The site on this TrmB family transcriptional regulator, from an unclassified Halorussus, poses a mixed chemical problem. Leucine, valine and phenylalanine side chains lie among charged and amide groups, beside loops with exposed backbone. A binder has to cover the nonpolar surface while leaving the polar groups with partners or access to water.

The target sequence is: MVDTDNQEQAAGLLQQLGLKEYEARCFVALTRKATATAKEISEIADVPRTRVYDAIRVLEAQGLVEIQHTNPRQYRAVPSTRPPRPSVGSTNPAWTNFERP

The starting minibinder, 75 residues long, is: PSEIERRLESMSPEEVLELLERLAAAAKDRGYPEAARAIEAFYEVFREALDGGYASSGLLRIAKKVALEALRELQ

In silico complex, binder last:
């Protein structure tokens, strides 16, 4: 039984739920570490590093990932005890589009 | 929203994890081994994140969607 196979199966489920392939693979990779750099995400997810940035932007827009402004920059899945960061003002539609009726 | 969706919304991460384990077993028992394997794989990803203390609110929402879809298919 291979860890890579588990990652692929989990990513496949996420794609059935609406994430694109690289988005799903990057998100699964982030569930394996507390934080990760773009390089680490690329290695774990087997996604070209140049494609990682776009995938992370999508995940961040949906409230699934946050950026830690360290040097080098790190990323982590938003903690379960903290809600996705809402926009200042009256709306926060980007993170709520993952919720479906 | 269905009664099932309401129940899932209130479930803790640990309750969702237990549900996924049961759903994988049920899928296997009903002759859906590919679905069972997929649910088991996601279960392991979710369990690892919970054990490590970094399960996200987004991962929990996704886990609930996985459980919901499995429940719908097994009915």
């Amino acid at each position: 039984m291979v860890d890579t196979d588990n990652q692929e199966q989990a990513a496949g489920l996420l794609q059935q739920l609406g994430l694109k392939e690289y988005e799903a693979r990057c998100f699964v990779a982030l569930t394996r570490k507390a934080t990760a750099t773009a390089k680490e995400i690329s290695e774990i997810a087997d996604v070209p590093r140049t494609r990682v940035y776009d995938a992370i932007r999508v995940l961040e827009a949906q409230g699934l990932v946050e950026i830690q402004h360290t040097n080098p920059r790190q990323y982590r899945a938003v903690p379960s005890t903290r809600p996705p960061r809402p926009s200042v003002g009256s709306t926060n539609p980007a993170w709520t589009n993952f919720e479906r009726p | 929203p269905s009664e099932i969706e309401r129940r899932l919304e209130s479930m803790s991460p640990e309750e969702v994890l237990e549900l996924l384990e049961r759903l994988a077993a049920a899928a296997k028992d009903r002759g859906y081994p590919e679905a069972a394997r997929a649910i088991e794989a996601f279960y392991e990803v979710f369990r690892e994140a919970l054990d490590g203390g970094y399960a996200s609110s987004g991962l929990l929402r996704i886990a609930k969607k996985v459980a919901l879809e499995a429940l719908r298919e097994l009915q």

Every structure here is computed, and every statement about binding is inferred from those models rather than measured.

The binder meets the target through helices 3 and 4 and the loop between them. Changes always refer to the binder, and each variant is compared with the parent sequence, the best design so far.

The first variant combines A41P and F42Y in helix 3, where Ala41 rests on target Asn6 and Gln9, and Phe42 on target Leu13. Predicted binding is weaker, and both changes are dropped. No reliable placement emerges for the binder. Proline may disrupt the helix, or the tyrosine hydroxyl may suit a nonpolar contact poorly, but the two effects cannot be separated.

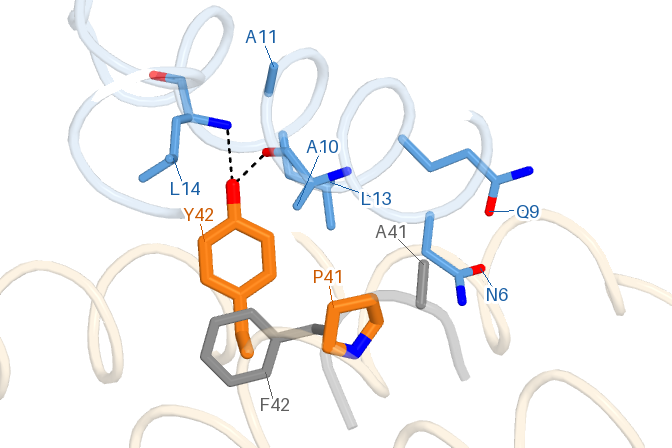
F42Y and A41P are shown with old side chains in gray, new ones in orange, and target residues, including Asn6, Gln9 and Leu13, in blue. Only one of the repeated predictions is pictured each time, with dashes for its possible hydrogen bonds; the description keeps to bonds found in a majority of the models.

A38K and S57R alter Ala38, which lies against target Leu13, and Ser57, whose backbone hydrogen-bonds to that of target Val78. Expected affinity is about the same, so the parent sequence stays. Lys38 still meets Leu13, while Arg57 keeps the backbone bond and spreads over target Val78, Ser80, Pro83 and Pro84. The added contact brings no evident net benefit.

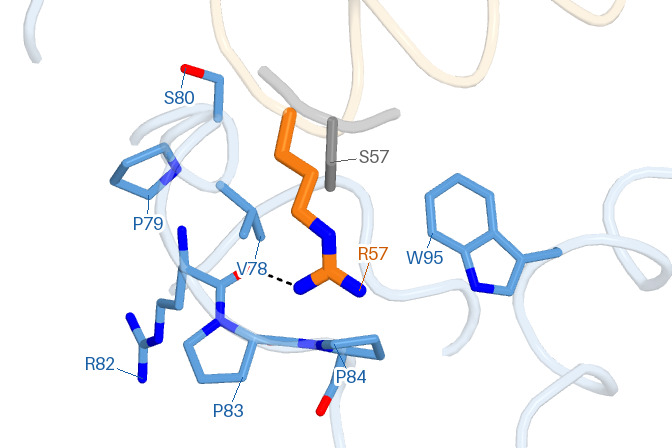
S57R is drawn beside target Val78, Ser80, Pro83 and Pro84.

Next come E40A, at a helix 3 position with no persistent target contact, and Y54M, where the loop tyrosine covers target Thr31, Arg32, Lys33 and Ala34. The pair is expected to enhance affinity and is carried forward. Met54 keeps these partners except Thr31. Binder Val45 gains contact with target Ala10, and binder Ala55 loses its bond to the backbone of target Ser80. A flexible methionine may fit more easily, or alanine may stabilize the helix.

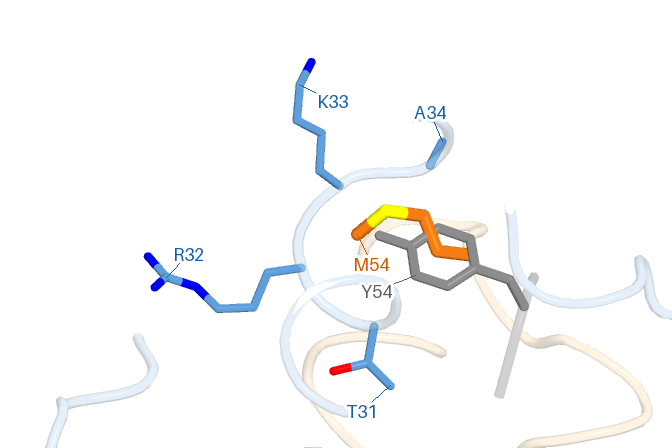
Y54M appears with target Thr31, Arg32, Lys33 and Ala34.

L59F enlarges a helix 4 leucine that sits against target Phe27 and Thr31. Predicted binding weakens, and leucine stays. Phe59 reaches the same partners, but the binder shifts, suggesting that the ring does not fit the original arrangement.

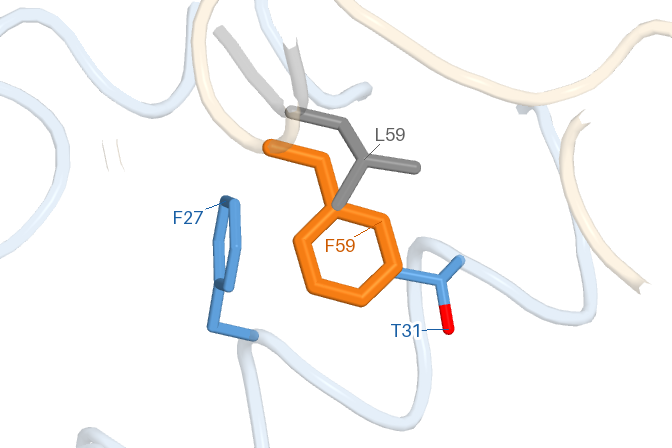
L59F is shown against target Phe27 and Thr31.

E73R reverses the charge of a helix 4 residue with no regular target partner. Predicted binding is essentially unchanged, and the change is not kept. Arg73 hydrogen-bonds to the backbone of target Trp95 and lies against Trp95 and Phe98, while binder Tyr32, Ala35 and Glu69 also engage this loop. If the loop is mobile, the cost of ordering it may cancel the gain.

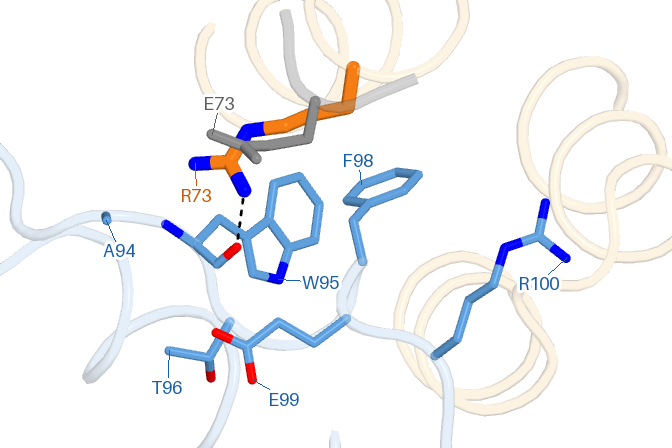
E73R is drawn with the target segment around Trp95 and Phe98.

A41Y and S56L replace two small residues: Ala41, against target Asn6 and Gln9, and loop Ser56, against target Ala77. This variant is expected to reduce affinity and is set aside. The binder docks differently, with Tyr41 meeting target Glu21 and hydrogen-bonding to Arg25, and Leu56 only grazing target Ser80. One or both original sites probably lack room for a large side chain.

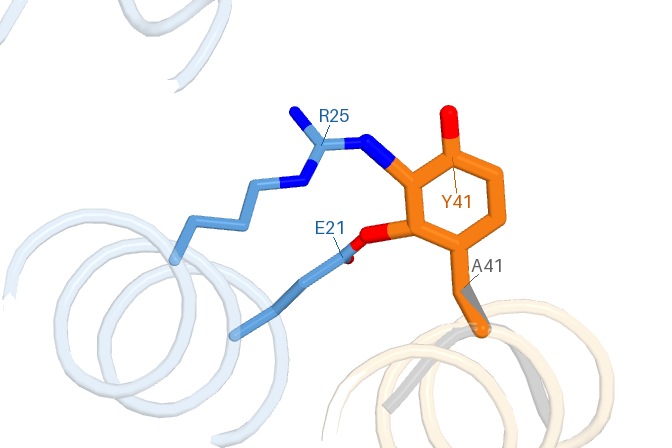
A41Y is shown near target Glu21 and Arg25, with the old binder laid onto the new pose.

M54A, paired with E73R, shortens the methionine covering target Arg32, Lys33 and Ala34 and again replaces the unengaged Glu73. Predicted binding is weaker, and neither change is kept. Ala54 reaches only target Ala34, Arg73 meets target Trp95 and Phe98, and binder Ala38 loses target Leu13. Since E73R alone is neutral, lost coverage at position 54 is the likelier cause.

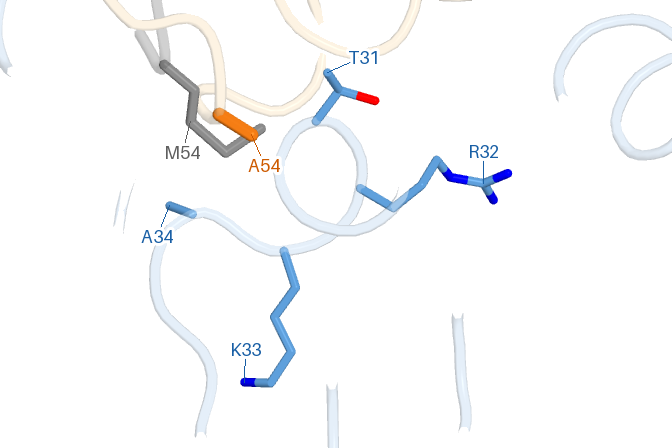
M54A appears beside target Thr31 through Ala34.

V66Y puts an aromatic ring in helix 4 where valine touches target Leu13. Expected affinity falls sharply, so valine remains. The model finds no dependable binding arrangement, plausibly because tyrosine is too large for this space.

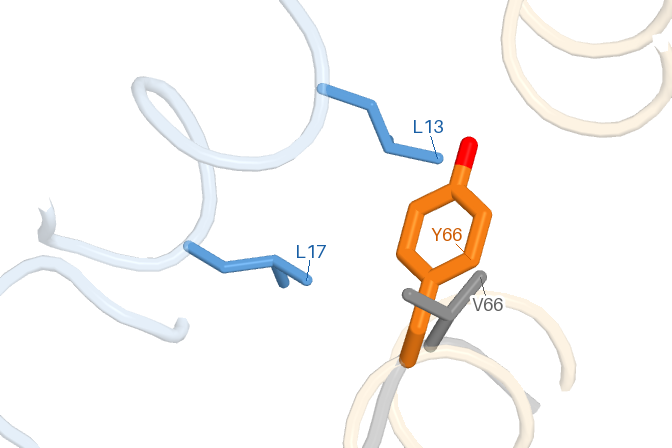
V66Y is laid onto the parent's pose near target Leu13 and Leu17.

In helix 3, E48V and A49L replace residues that only brush target Val2 and Thr31, respectively. Predicted binding is much weaker, and the pair is discarded. No well-defined complex results, which such light contacts do not readily explain. Leucine may crowd the interface, or the charge of Glu48, paired with target Arg32 in the starting design, may matter.

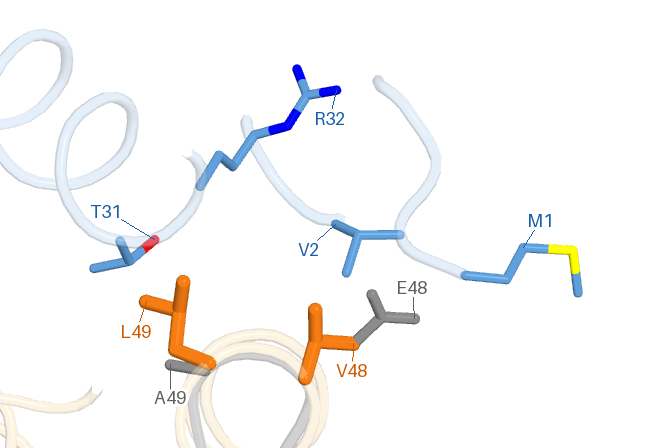
E48V and A49L are laid onto the parent's pose beside target Met1, Val2, Thr31 and Arg32.

F42E exchanges the ring resting on target Leu13 for a carboxylate. The change is expected to reduce affinity greatly, and Phe42 is retained. The binder can no longer be placed with confidence. Losing hydrophobic contact while forcing a charge against leucine is the likely penalty.

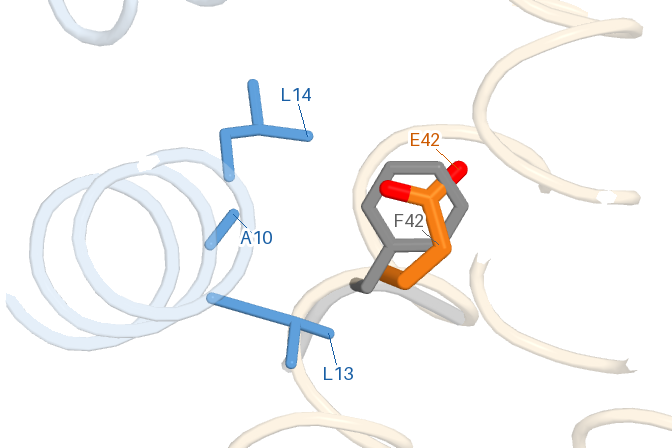
F42E is superposed on the parent's pose with target Ala10, Leu13 and Leu14.

R37F and E44Y make two helix 3 positions aromatic. Arg37 forms a salt bridge with target Asp5 and touches Gln9, while Glu44 skims target Val2 and Asn6. Predicted binding is far weaker, and the parent sequence stands. With no trustworthy pose to inspect, the lost charge pair and the added bulk both remain possible causes.

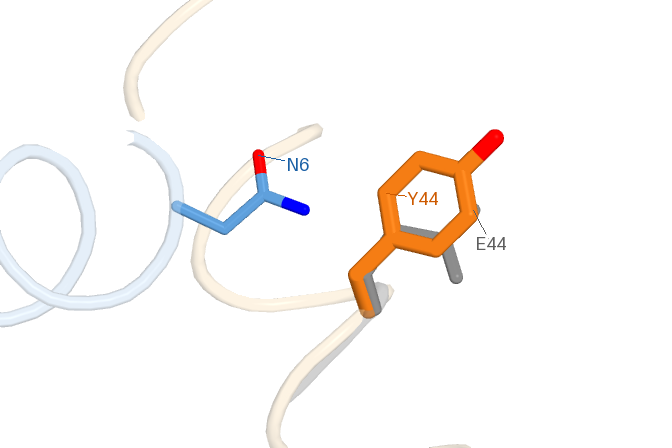
E44Y is laid onto the parent's pose next to target Asn6.

M54R returns to the loop residue lying across target Arg32, Lys33 and Ala34. Predicted binding is stronger, and this becomes the parent sequence. Arg54 preserves those contacts and adds a hydrogen bond to the backbone of target Thr31. Its long chain seems to replace methionine's packing while its tip satisfies a carbonyl, despite the positive charges nearby.

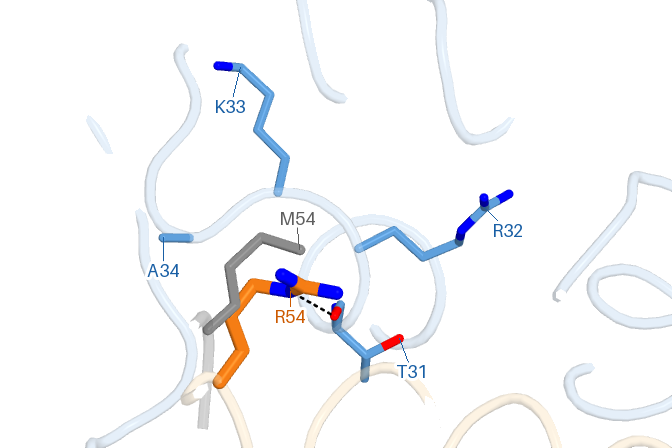
M54R is shown with target Thr31, Arg32, Lys33 and Ala34.

A38Q and E69R change Ala38, now in slight contact with target Gln9 and Leu13, and Glu69, which leans on target Leu17 from helix 4. Together they are expected to enhance affinity, and both are kept. Gln38 lies against Leu13 and hydrogen-bonds to target Gln16. Arg69 maintains the Leu17 contact, which binder Val66 loses. The new amide bond is a plausible contributor, though neither change is tested alone.

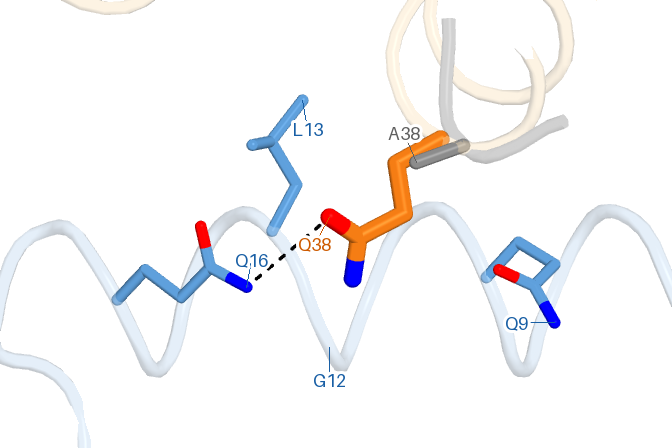
A38Q is drawn among target Gln9, Gly12, Leu13 and Gln16.

G58A adds a methyl group early in helix 4, where glycine scarcely reaches target Phe27, Leu64 and Val78. Predicted binding strengthens, and Ala58 is carried forward. It nestles against those residues and forms a backbone hydrogen bond with Val78, while binder Phe42 gains target Ala10. The methyl probably fills a small hydrophobic hollow and may also steady the helix.

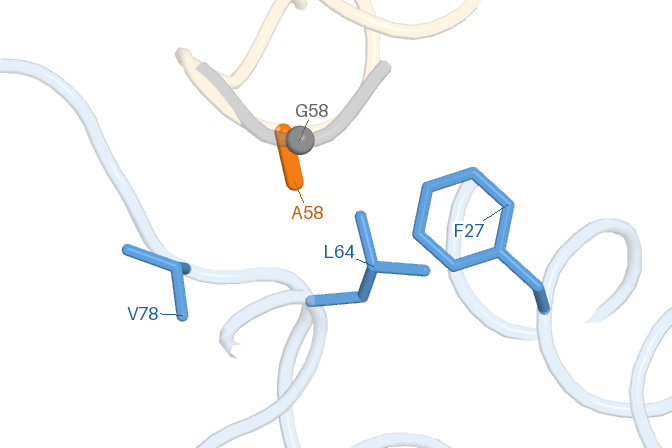
G58A appears with target Phe27, Leu64 and Val78.

E9K alters a helix 1 residue without lasting target contact, and its companion R54Y replaces the arginine that bonds to target Thr31 and covers Arg32 through Ala34. Expected affinity drops, so neither is adopted. Lys9 stays unengaged, and Tyr54 touches only target Arg32 and Lys33. Binder Val45 and Leu59 also lose target Thr31 and Phe27, respectively. The missing hydrogen bond points to position 54, though E9K cannot be excluded.

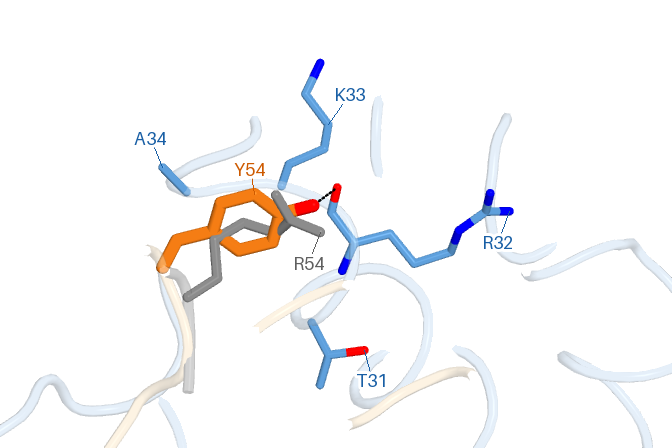
R54Y is shown alongside target Thr31 through Ala34.

E44L and L60M replace Glu44, now hydrogen-bonded to the backbone of target Met1, and Leu60, a helix 4 residue with no consistent target partner. Predicted binding is stronger, and both enter the parent sequence. Leu44 only grazes target Met1, Val2 and Asn6, and Met60 remains unengaged. Binder Val45 gains target Val28, while binder Leu59 loses target Phe27. These contacts do not clearly explain the gain.

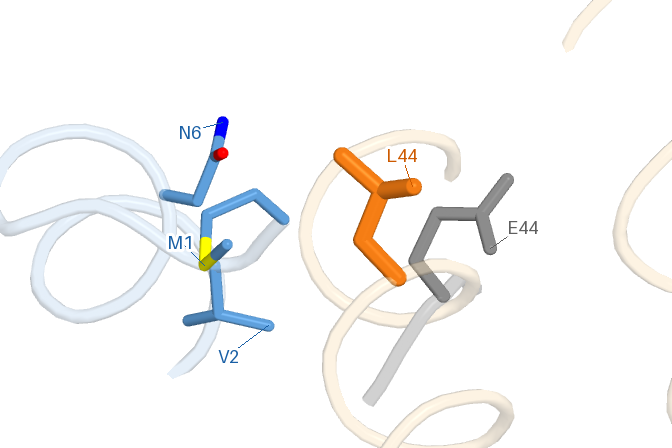
E44L is drawn near target Met1, Val2 and Asn6.

I62V trims a helix 4 side chain that contacts target Leu14, Phe27, Leu64 and Phe98. Expected affinity holds about level, and isoleucine stays. Val62 gives up only Phe98, and binder Ser57 loses target Ser80. The retained hydrophobic contacts appear to be sufficient.

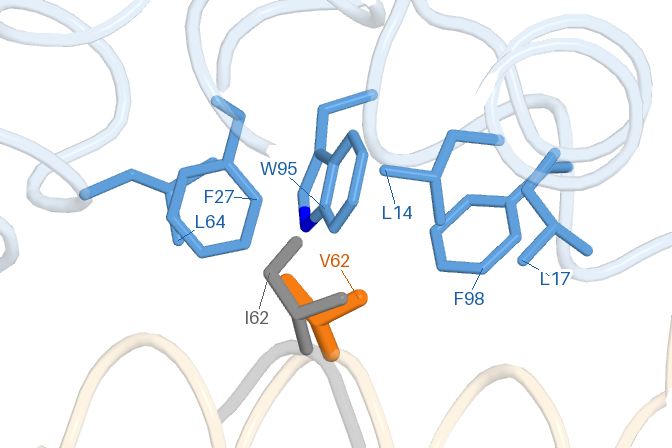
I62V is shown among target residues including Leu14, Phe27, Leu64 and Phe98.

R37L substitutes leucine for the arginine paired with target Asp5. Predicted binding is much weaker, and the change is rejected. The binder adopts a different pose, with Leu37 against target Leu17, Leu19 and Leu64. Together with the variant containing R37F, this suggests that the salt bridge helps set the binder's orientation.

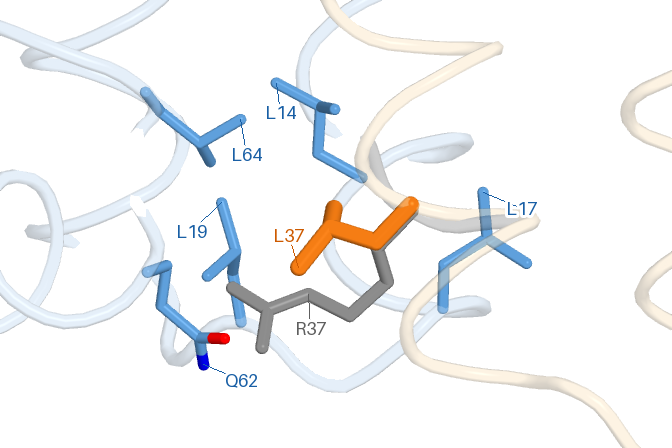
R37L is shown near target Leu17, Leu19 and Leu64, with the old binder laid onto the new pose.

The best design overall carries A38Q, E40A, E44L, Y54R, G58A, L60M and E69R relative to the start. Its predicted binding is far stronger, and its interface is modelled with confidence.

Its sequence is: PSEIERRLESMSPEEVLELLERLAAAAKDRGYPEAARQIAAFYLVFREALDGGRASSALMRIAKKVALRALRELQ

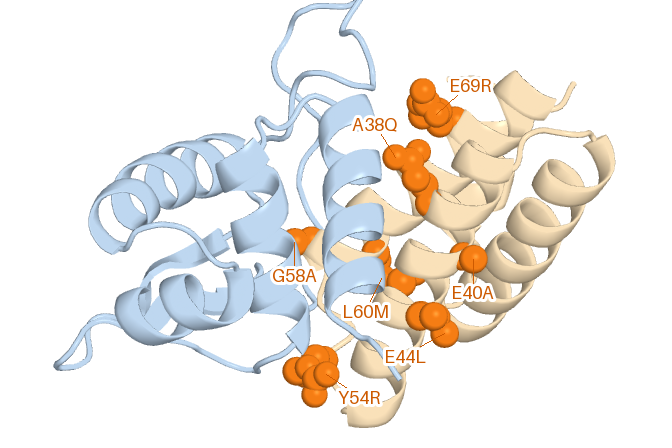
The final complex is shown with the target in pale blue, the binder in pale orange, and side chains that differ from the start as orange spheres.

The predictions favor a closely fitted hydrophobic center. Binder Phe42 covers target Ala10, Leu13 and Leu14, binder Val45 meets target Val2 and Val28, and binder Val66 rests on target Leu13. Around target Phe27 and Leu64, position 58 does better with alanine than glycine, and position 62 accepts isoleucine or valine. Leucine is preferred to phenylalanine at 59, and small residues seem safest at 41 and 56, although those were only changed in pairs.

Around that center, the models favor specific polar partners. Binder Arg37 and Glu48 form salt bridges with target Asp5 and Arg32, respectively, and binder Gln38 and Arg69 hydrogen-bond to target Gln16. Position 54 does best with arginine, long enough to cover the target loop and bond to the backbone of Thr31. The binder backbone at 55, 57 and 58 secures target Ser80 and Val78. The predictions argue against a negative charge at 42, aromatic bulk at 59 or 66, a nonpolar residue at 37, a short one at 54, and the combined hydrophobic changes at 48 and 49. Extra contacts toward target Pro83 or Trp95 bring no clear predicted gain.